How does a binder grip a surface that offers little to hold? The site here, on a bacterial coenzyme Q-binding protein COQ10 START domain-containing protein, mixes small helical residues with a few greasy side chains and scattered polar groups. A partner must cover the nonpolar patches while satisfying any polar atoms it buries.

Target sequence: MRRLATCESLIAAPTSAVMAVIGDLERHWELLGPLVTVARLERDTNGHPVGAELVVRGPCGSRRRVRTRVESVDARSLVGLAVAGRSGAPTRVRVRWRVEPAPSPGTTRVQLEIAAVELRAFDRTLVLLGGRRLLQRIAAHAVAALAATVDADEGARNPRAVTPRARRWR

The starting binder is a nanobody: EVQLVESGGGLVQAGGSLRLSCAASGSTENFLFMGWYRQAPGKQRVVVASISDDGTTEYSNSVKGRFTISRDNAKNTVYLQMNSLKPEDTAVYYCWLLSISVQSYWGQGTQVTVSS

The two are predicted to dock like this:
Amino acid sequence: MRRLATCESLIAAPTSAVMAVIGDLERHWELLGPLVTVARLERDTNGHPVGAELVVRGPCGSRRRVRTRVESVDARSLVGLAVAGRSGAPTRVRVRWRVEPAPSPGTTRVQLEIAAVELRAFDRTLVLLGGRRLLQRIAAHAVAALAATVDADEGARNPRAVTPRARRWR
Amino acid sequence: EVQLVESGGGLVQAGGSLRLSCAASGSTENFLFMGWYRQAPGKQRVVVASISDDGTTEYSNSVKGRFTISRDNAKNTVYLQMNSLKPEDTAVYYCWLLSISVQSYWGQGTQVTVSS
């Protein structure tokens, strides 16, 4: 399995607060924008989200449809498998979120890794021509969006905190 | 469907203690996290304490040393022992659980009021 992108950050919040944002599957894939649009959520028979159909925007206005599903989750990670293409060998990419307590109390180290499980020949060529840069931008955005969402939830302790509607949770 | 039953809130004088509990019924699955958030009037809901399925606990700095979180996996119940309570601890306390199927559940909230 080949790493295509990675990004990590320190977030001033406990791991549970970080995982609460990552594990909110109704909004999970929105962290990936703006180059990624959620076309629809895929739900199980109980109506719970288990995956999504995404549209990834690339250079020159190109668009690629990607289907992703949650592959595994535990207290330290959430892993999704993303599949693009059909007819023959599809491209498969694994997206892994990892969270762990940092040495500083109340701080979490978060890593997002994007790795190829299987690449079609055309996708291998795109990686060589700069496709890794696109994925790195997506990963960097996702980690920044996560940090911003967690910071907003912790805003009451920040002197510049906004006291907006207290209904972020439902 | 999972139902959360919170209990243990109320009115207490500063320096006193309360014990919150939250039981999840209607589910056979394990929970990755169980925890407590609180929301003071006019403020955002913030994490107070959490405990993971491997027993790892985390506390906000404002409650560390005074509050203790624990869980009973056989009963799918999380507890928050709150000692040395201060007026600043006055808030609505919400139970939060994240299941292994990545479903988030919130309690309806229980009021804790600490008088000076």
């Amino acid at each position: 399995m080949r790493r295509l992108a990675t990004c990590e950050s320190l977030i001033a919040a406990p791991t549970s607060a970080v995982m609460a944002v990552i594990g909110d599957l109704e909004r999970h894939w929105e962290l990936l924008g703006p180059l990624v649009t959620v076309a629809r959520l895929e739900r199980d028979t109980n109506g719970h989200p288990v995956g999504a159909e995404l549209v990834v925007r690339g250079p020159c206005g190109s668009r690629r449809r990607v289907r992703t599903r949650v592959e595994s989750v535990d207290a330290r990670s959430l892993v999704g498998l993303a599949v693009a293409g059909r007819s023959g060998a599809p491209t498969r990419v694994r997206v892994r979120w990892r969270v762990e307590p940092a040495p500083s109390p109340g701080t979490t180290r978060v890593q997002l890794e994007i790795a190829a499980v299987e690449l079609r020949a055309f996708d291998r060529t795109l990686v060589l021509l700069g496709g890794r840069r696109l994925l790195q931008r997506i990963a960097a955005h996702a980690v920044a969006a996560l940090a911003a969402t967690v910071d907003a939830d912790e805003g009451a302790r920040n002197p510049r905190a906004v006291t907006p509607r207290a209904r972020r949770w439902r | 469907e999972v139902q959360l039953v919170e209990s243990g809130g109320g009115l207490v004088q500063a320096g006193g203690s309360l014990r919150l509990s939250c039981a999840a019924s209607g589910s056979t699955e394990n929970f990755l996290f169980m925890g407590w958030y609180r929301q003071a009037p006019g403020k955002q809901r913030v994490v107070v304490a959490s405990i993971s399925d491997d027993g790892t606990t985390e506390y906000s700095n404002s409650v560390k040393g005074r509050f203790t979180i624990s869980r009973d996996n056989a009963k799918n119940t999380v507890y928050l022992q709150m000692n040395s309570l201060k007026p600043e601890d006055t808030a609505v306390y919400y139970c939060w659980l994240l299941s292994i199927s990545v479903q988030s559940y919130w309690g309806q909230g229980t009021q804790v009021t600490v008088s000076s």

Numbering is sequential along each chain, not by an antibody scheme. All structures and effects described here are model predictions, untested by experiment. Each round edits the template, meaning the best design so far.

What happens when the binder takes L32N in CDR1 and E58G in CDR2?

Result: a large predicted loss, with no reliable pose. In the template, Leu32 rests against target Val73 and Asp74. Glu58 lies against target Pro14 and Thr15, hydrogen-bonding to Thr15 and to the backbone of Thr15 and Ser16. Glycine has no side chain to do that, and asparagine is more polar than leucine, so either edit could be responsible.

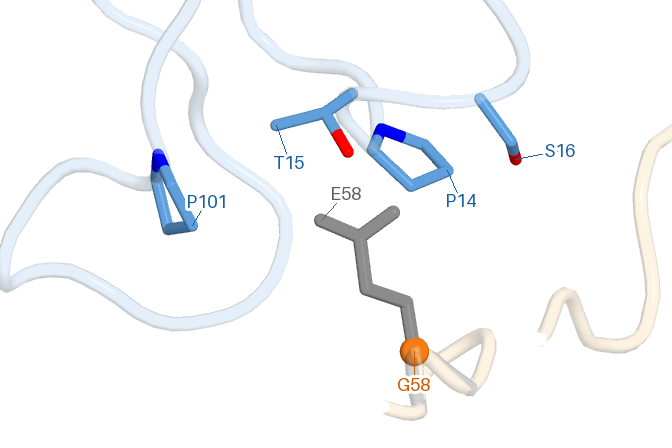
E58G overlaid on the template's pose near target Pro14, Thr15 and Ser16, with the old side chain gray, the new residue orange and the target blue. Each close-up shows one of several predicted models, with close polar atoms joined by dashes; the text counts only contacts that most of the models share.

How does S50Y, in CDR2, fare?

Result: computed binding goes far down. Binder Ser50 hydrogen-bonds to target Ser16, whereas the variant finds no dependable placement. Tyrosine carries its hydroxyl beyond a bulky ring, probably too far out for that bond.

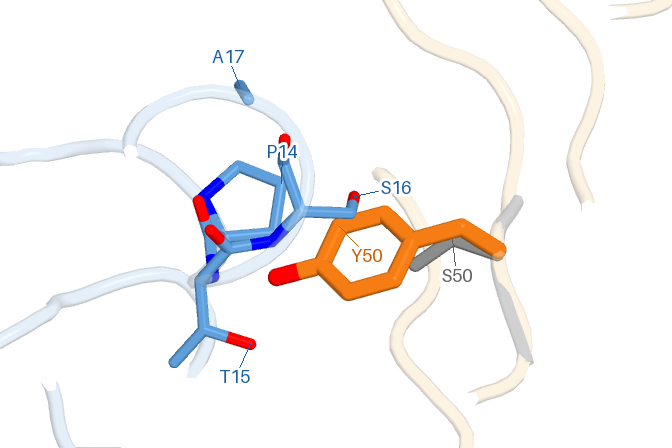
S50Y overlaid on the template's pose near target Ser16 and Ala17.

What about E58V together with V102Y in CDR3?

Result: the pair is predicted to destabilize the complex greatly, leaving its geometry uncertain. Valine cannot supply Glu58's hydrogen bonds. Binder Val102 sits on target Gly23, Leu25 and Val73, a nonpolar patch that may suit tyrosine poorly. The two effects cannot be separated.

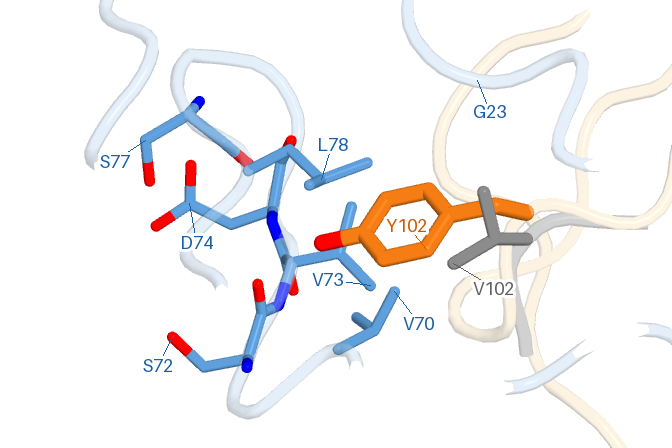
V102Y overlaid on the template's pose near target Gly23 and Val73.

What does S50T do?

Result: the modelled interaction gets much weaker, and no convincing pose emerges. Threonine keeps a hydroxyl that could reach target Ser16 but adds a methyl group. Together with the tyrosine result, this suggests little spare room around binder Ser50.

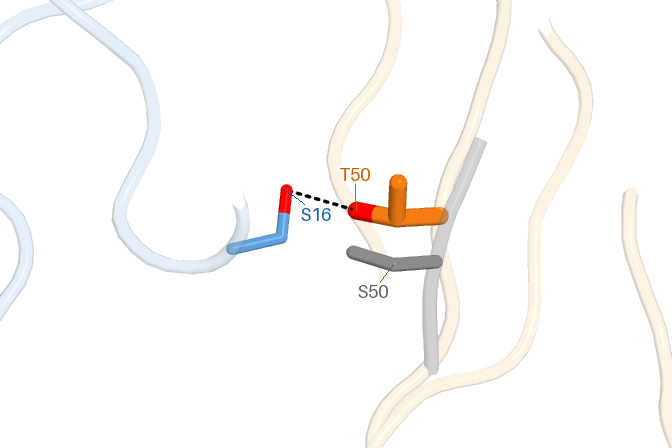
S50T beside target Ser16.

How does the binder respond to D53P in CDR2 with V102L?

Result: a large predicted gain, and this design becomes the template. Pro53, like the aspartate before it, only grazes target Ala75. Leu102 meets the same target residues as valine did: Gly23, Leu25 and Val73. The pose shifts, and binder Leu32 loses its contact with Val73. Leucine may fill the patch better and proline may stiffen its loop, but neither edit can be credited alone.

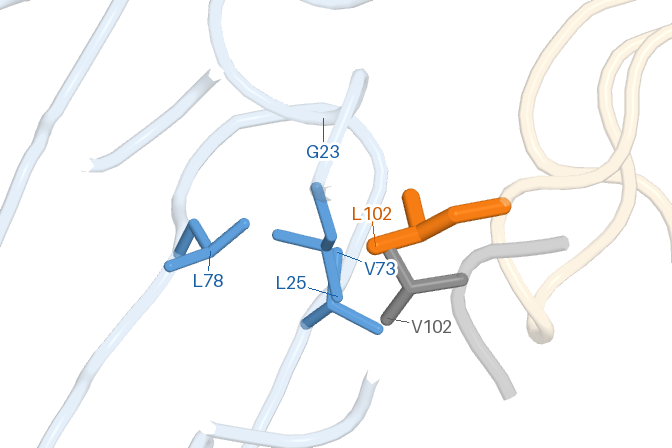
V102L among target Gly23, Leu25, Val73 and Leu78.

What follows from reversing a charge with E58K?

Result: the edit is expected to hurt badly, and the binder has no well-defined position. Glu58's carboxylate can accept hydrogen bonds from the backbone at target Thr15 and Ser16. Lysine's amine is a donor, so it is probably the wrong partner there.

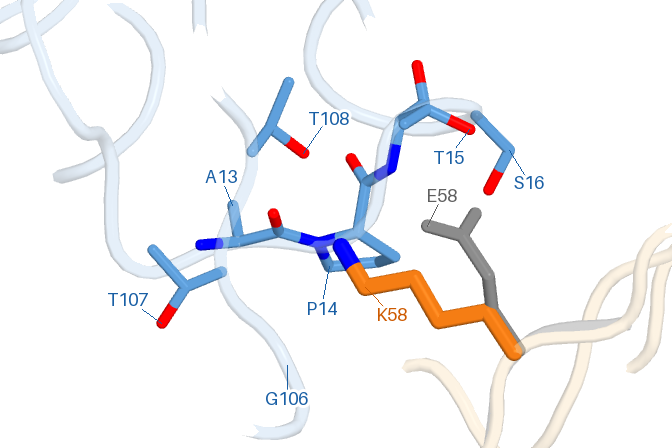
E58K overlaid on the template's pose near target Thr15 and Ser16.

What is the effect of L98I and S104M, both in CDR3?

Result: computed binding drops steeply, without a trustworthy pose. Binder Leu98 only brushes target Ala20, and Ser104 has no lasting target contact, so the contacts do not explain this. An altered loop shape is one possibility.

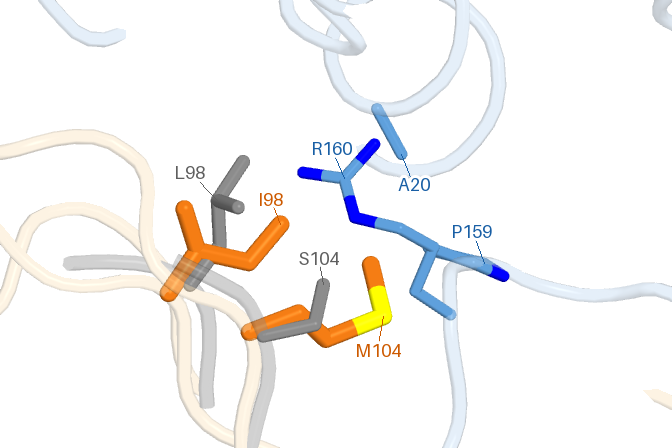
S104M and L98I overlaid on the template's pose near target Ala20, Pro159 and Arg160.

How do S101R and L102V play out in CDR3?

Result: the modelled interaction gets much weaker. Neither serine nor arginine at binder position 101 holds a steady target contact. Val102 still lies on target Gly23, Leu25 and Val73, and binder Gln44 gains a contact with target Gly155. Valine may cover its patch less fully than leucine, though the added charge could also matter.

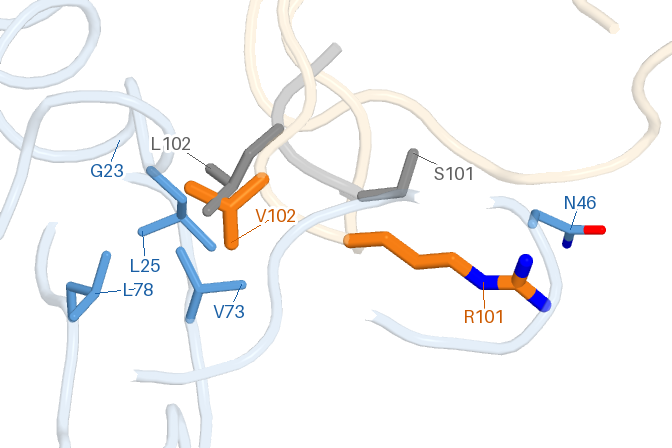
L102V and S101R with target Gly23, Leu25, Asn46 and Val73.

What comes of F33L in CDR1 plus Q103T in CDR3?

Result: a large predicted loss, with the binding mode unresolved. The ring of binder Phe33 spans target Ser16, Met19 and Ala75, while Gln103 leans on target His48. Both replacements are smaller and may fall short of those partners, but their shares are unknown.

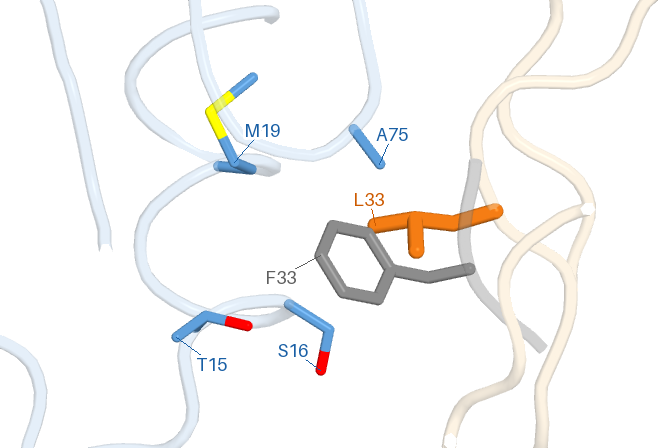
F33L beside target Ser16, Met19 and Ala75.

Where does E58S lead?

Result: it is predicted to destabilize the complex severely, and no firm pose remains. Serine can hydrogen-bond, but it is neutral and likely too short to reproduce glutamate's bonds to target Thr15 and Ser16.

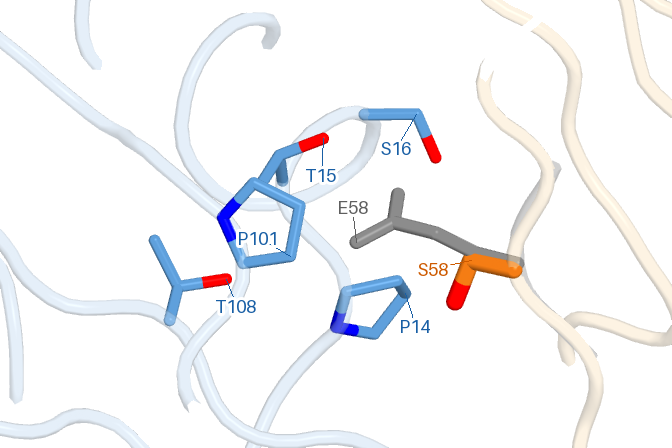
E58S overlaid on the template's pose near target Pro14, Thr15 and Ser16.

What if the binder gains two arginines, through L32R and S104R?

Result: computed binding goes far down. Binder Leu32 touches target Asp74, and Ser104 has no steady partner. An arginine near an aspartate invites a salt bridge on paper, but the variant gives no credible pose to support one. Either long, charged side chain might be the obstacle.

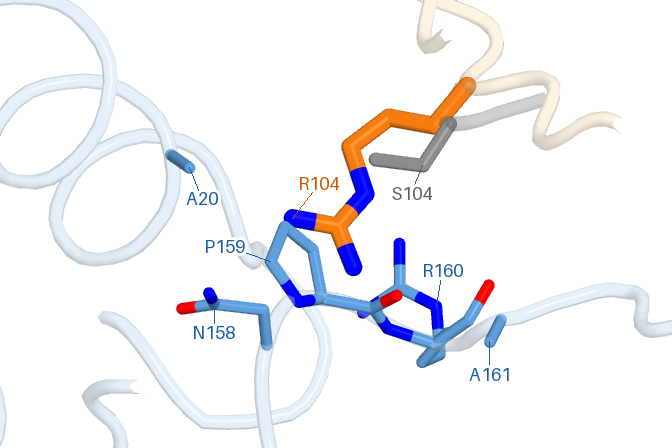
S104R overlaid on the template's pose near target Asn158, Pro159 and Arg160.

How does an aromatic edit, E58Y, turn out?

Result: another large predicted loss, again with uncertain placement. A ring could in principle cover target Pro14, but a single hydroxyl seems unable to replace the carboxylate's network at target Thr15 and Ser16.

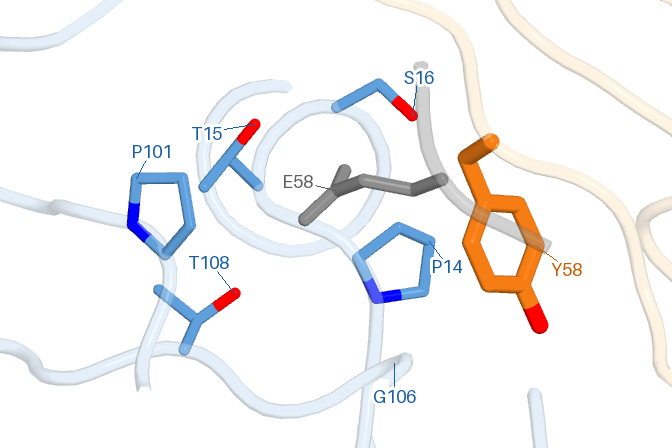
E58Y near target Pro14, Thr15 and Ser16.

What does L102F change?

Result: it is expected to hurt, though less than the earlier losses. Phe102 keeps target Gly23 and Val73, gives up Leu25 and picks up Met19 and Ala20. The pose shifts, bringing binder Leu32 onto target Ala75 and binder Leu98 onto Ala20. New contacts need not mean a better fit: the rigid ring may match this patch less well than leucine.

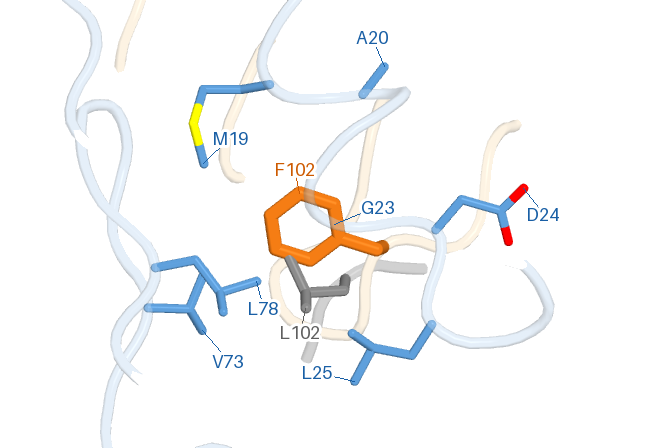
L102F with target Met19, Ala20, Gly23, Leu25 and Val73.

How does the combination of F33H and L102I behave?

Result: the modelled interaction gets far weaker, and the pose becomes unreliable. Histidine brings polarity where binder Phe33 covers target Met19 and Ala75. Isoleucine branches closer to the backbone than Leu102, perhaps fitting differently on target Gly23, Leu25 and Val73. Either could account for the outcome.

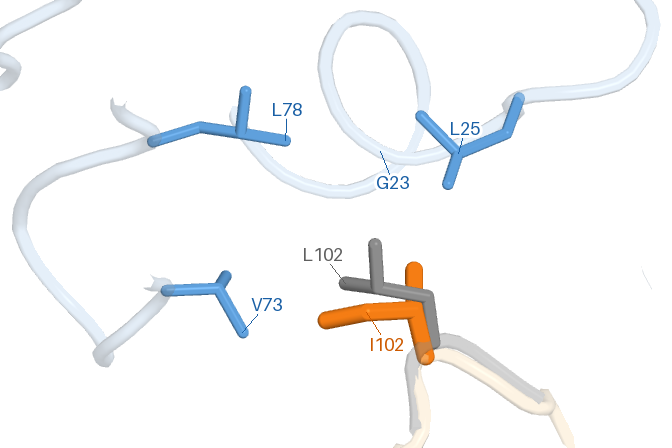
L102I overlaid on the template's pose near target Gly23, Leu25 and Val73.

And what of L102V paired with Q103T?

Result: computed binding falls sharply, with no settled arrangement. These edits shorten neighboring binder side chains that touch the target's Leu25 patch and His48. Each has appeared in another losing pair, which casts suspicion on both without isolating either.

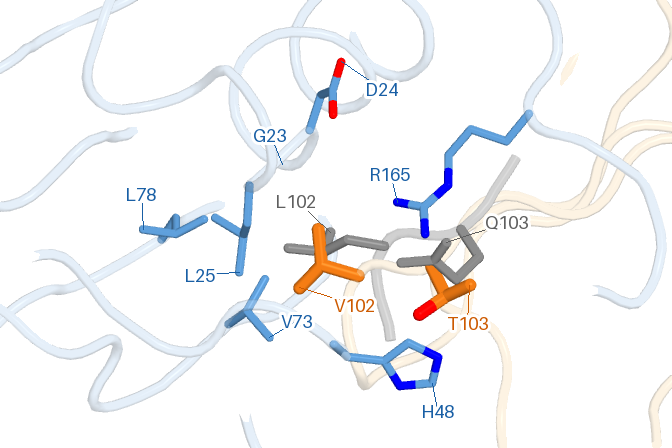
L102V and Q103T with target Gly23, Leu25, His48 and Val73.

What is the outcome of S52T, in CDR2?

Result: a clear predicted gain, so this variant becomes the template. Binder Thr52, like the serine it replaces, hardly reaches target Ala75, and the pose shifts. The contacts offer no explanation, though the branched side chain might steady the loop.

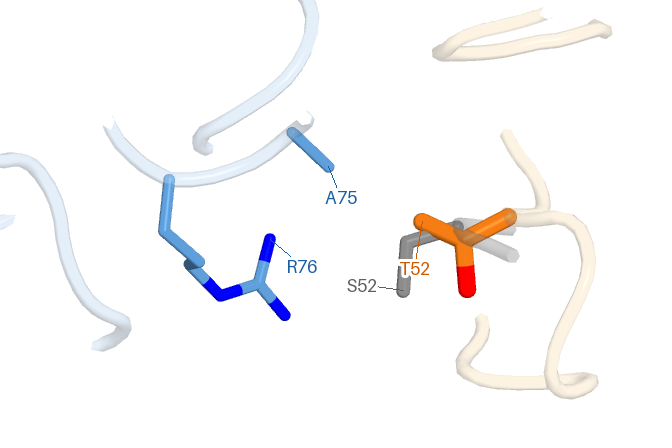
S52T near target Ala75 and Arg76.

The best design overall carries S52T, D53P and V102L. Its predicted binding is far better than the starting design's, and its interface is modelled with confidence.

Final sequence: EVQLVESGGGLVQAGGSLRLSCAASGSTENFLFMGWYRQAPGKQRVVVASITPDGTTEYSNSVKGRFTISRDNAKNTVYLQMNSLKPEDTAVYYCWLLSISLQSYWGQGTQVTVSS

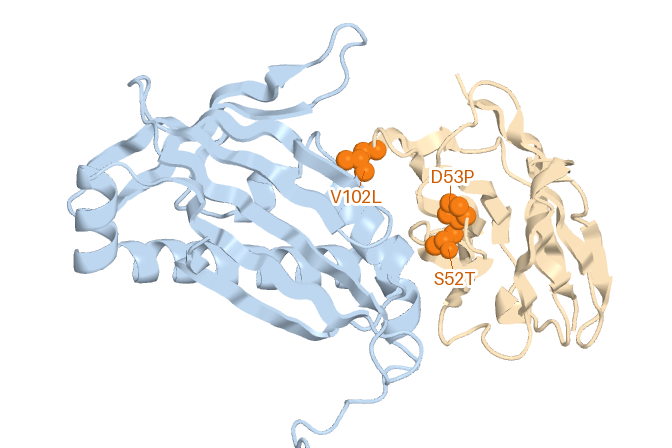
The final complex, with the target pale blue, the binder pale orange and the side chains that differ from the start as orange spheres.

So what does this target want? The predictions favor a precise polar fit at the start of the helix bearing target Thr15 and Ser16: glutamate at binder position 58, presumably for its reach and hydrogen-bond acceptors, and a small serine at 50. They also favor nonpolar cover, with binder Leu102 on target Gly23, Leu25 and Val73. In the best design, binder Phe33 covers target Ser16, Met19 and Ala75, Leu32 meets Asp74 and Gln103 meets His48, although these three binder positions were edited only in pairs. Binder Trp96, never edited, rests on target Ser16 and Ala20. At the margin by target Ala75, the predictions favor binder Thr52, along with Pro53, whose separate contribution is unknown.

They argue against replacing binder Glu58, enlarging Ser50 even by a methyl group, or putting an aromatic ring at position 102. Arginines added to CDR1 or CDR3 also look unpromising, though the evidence comes only from paired edits.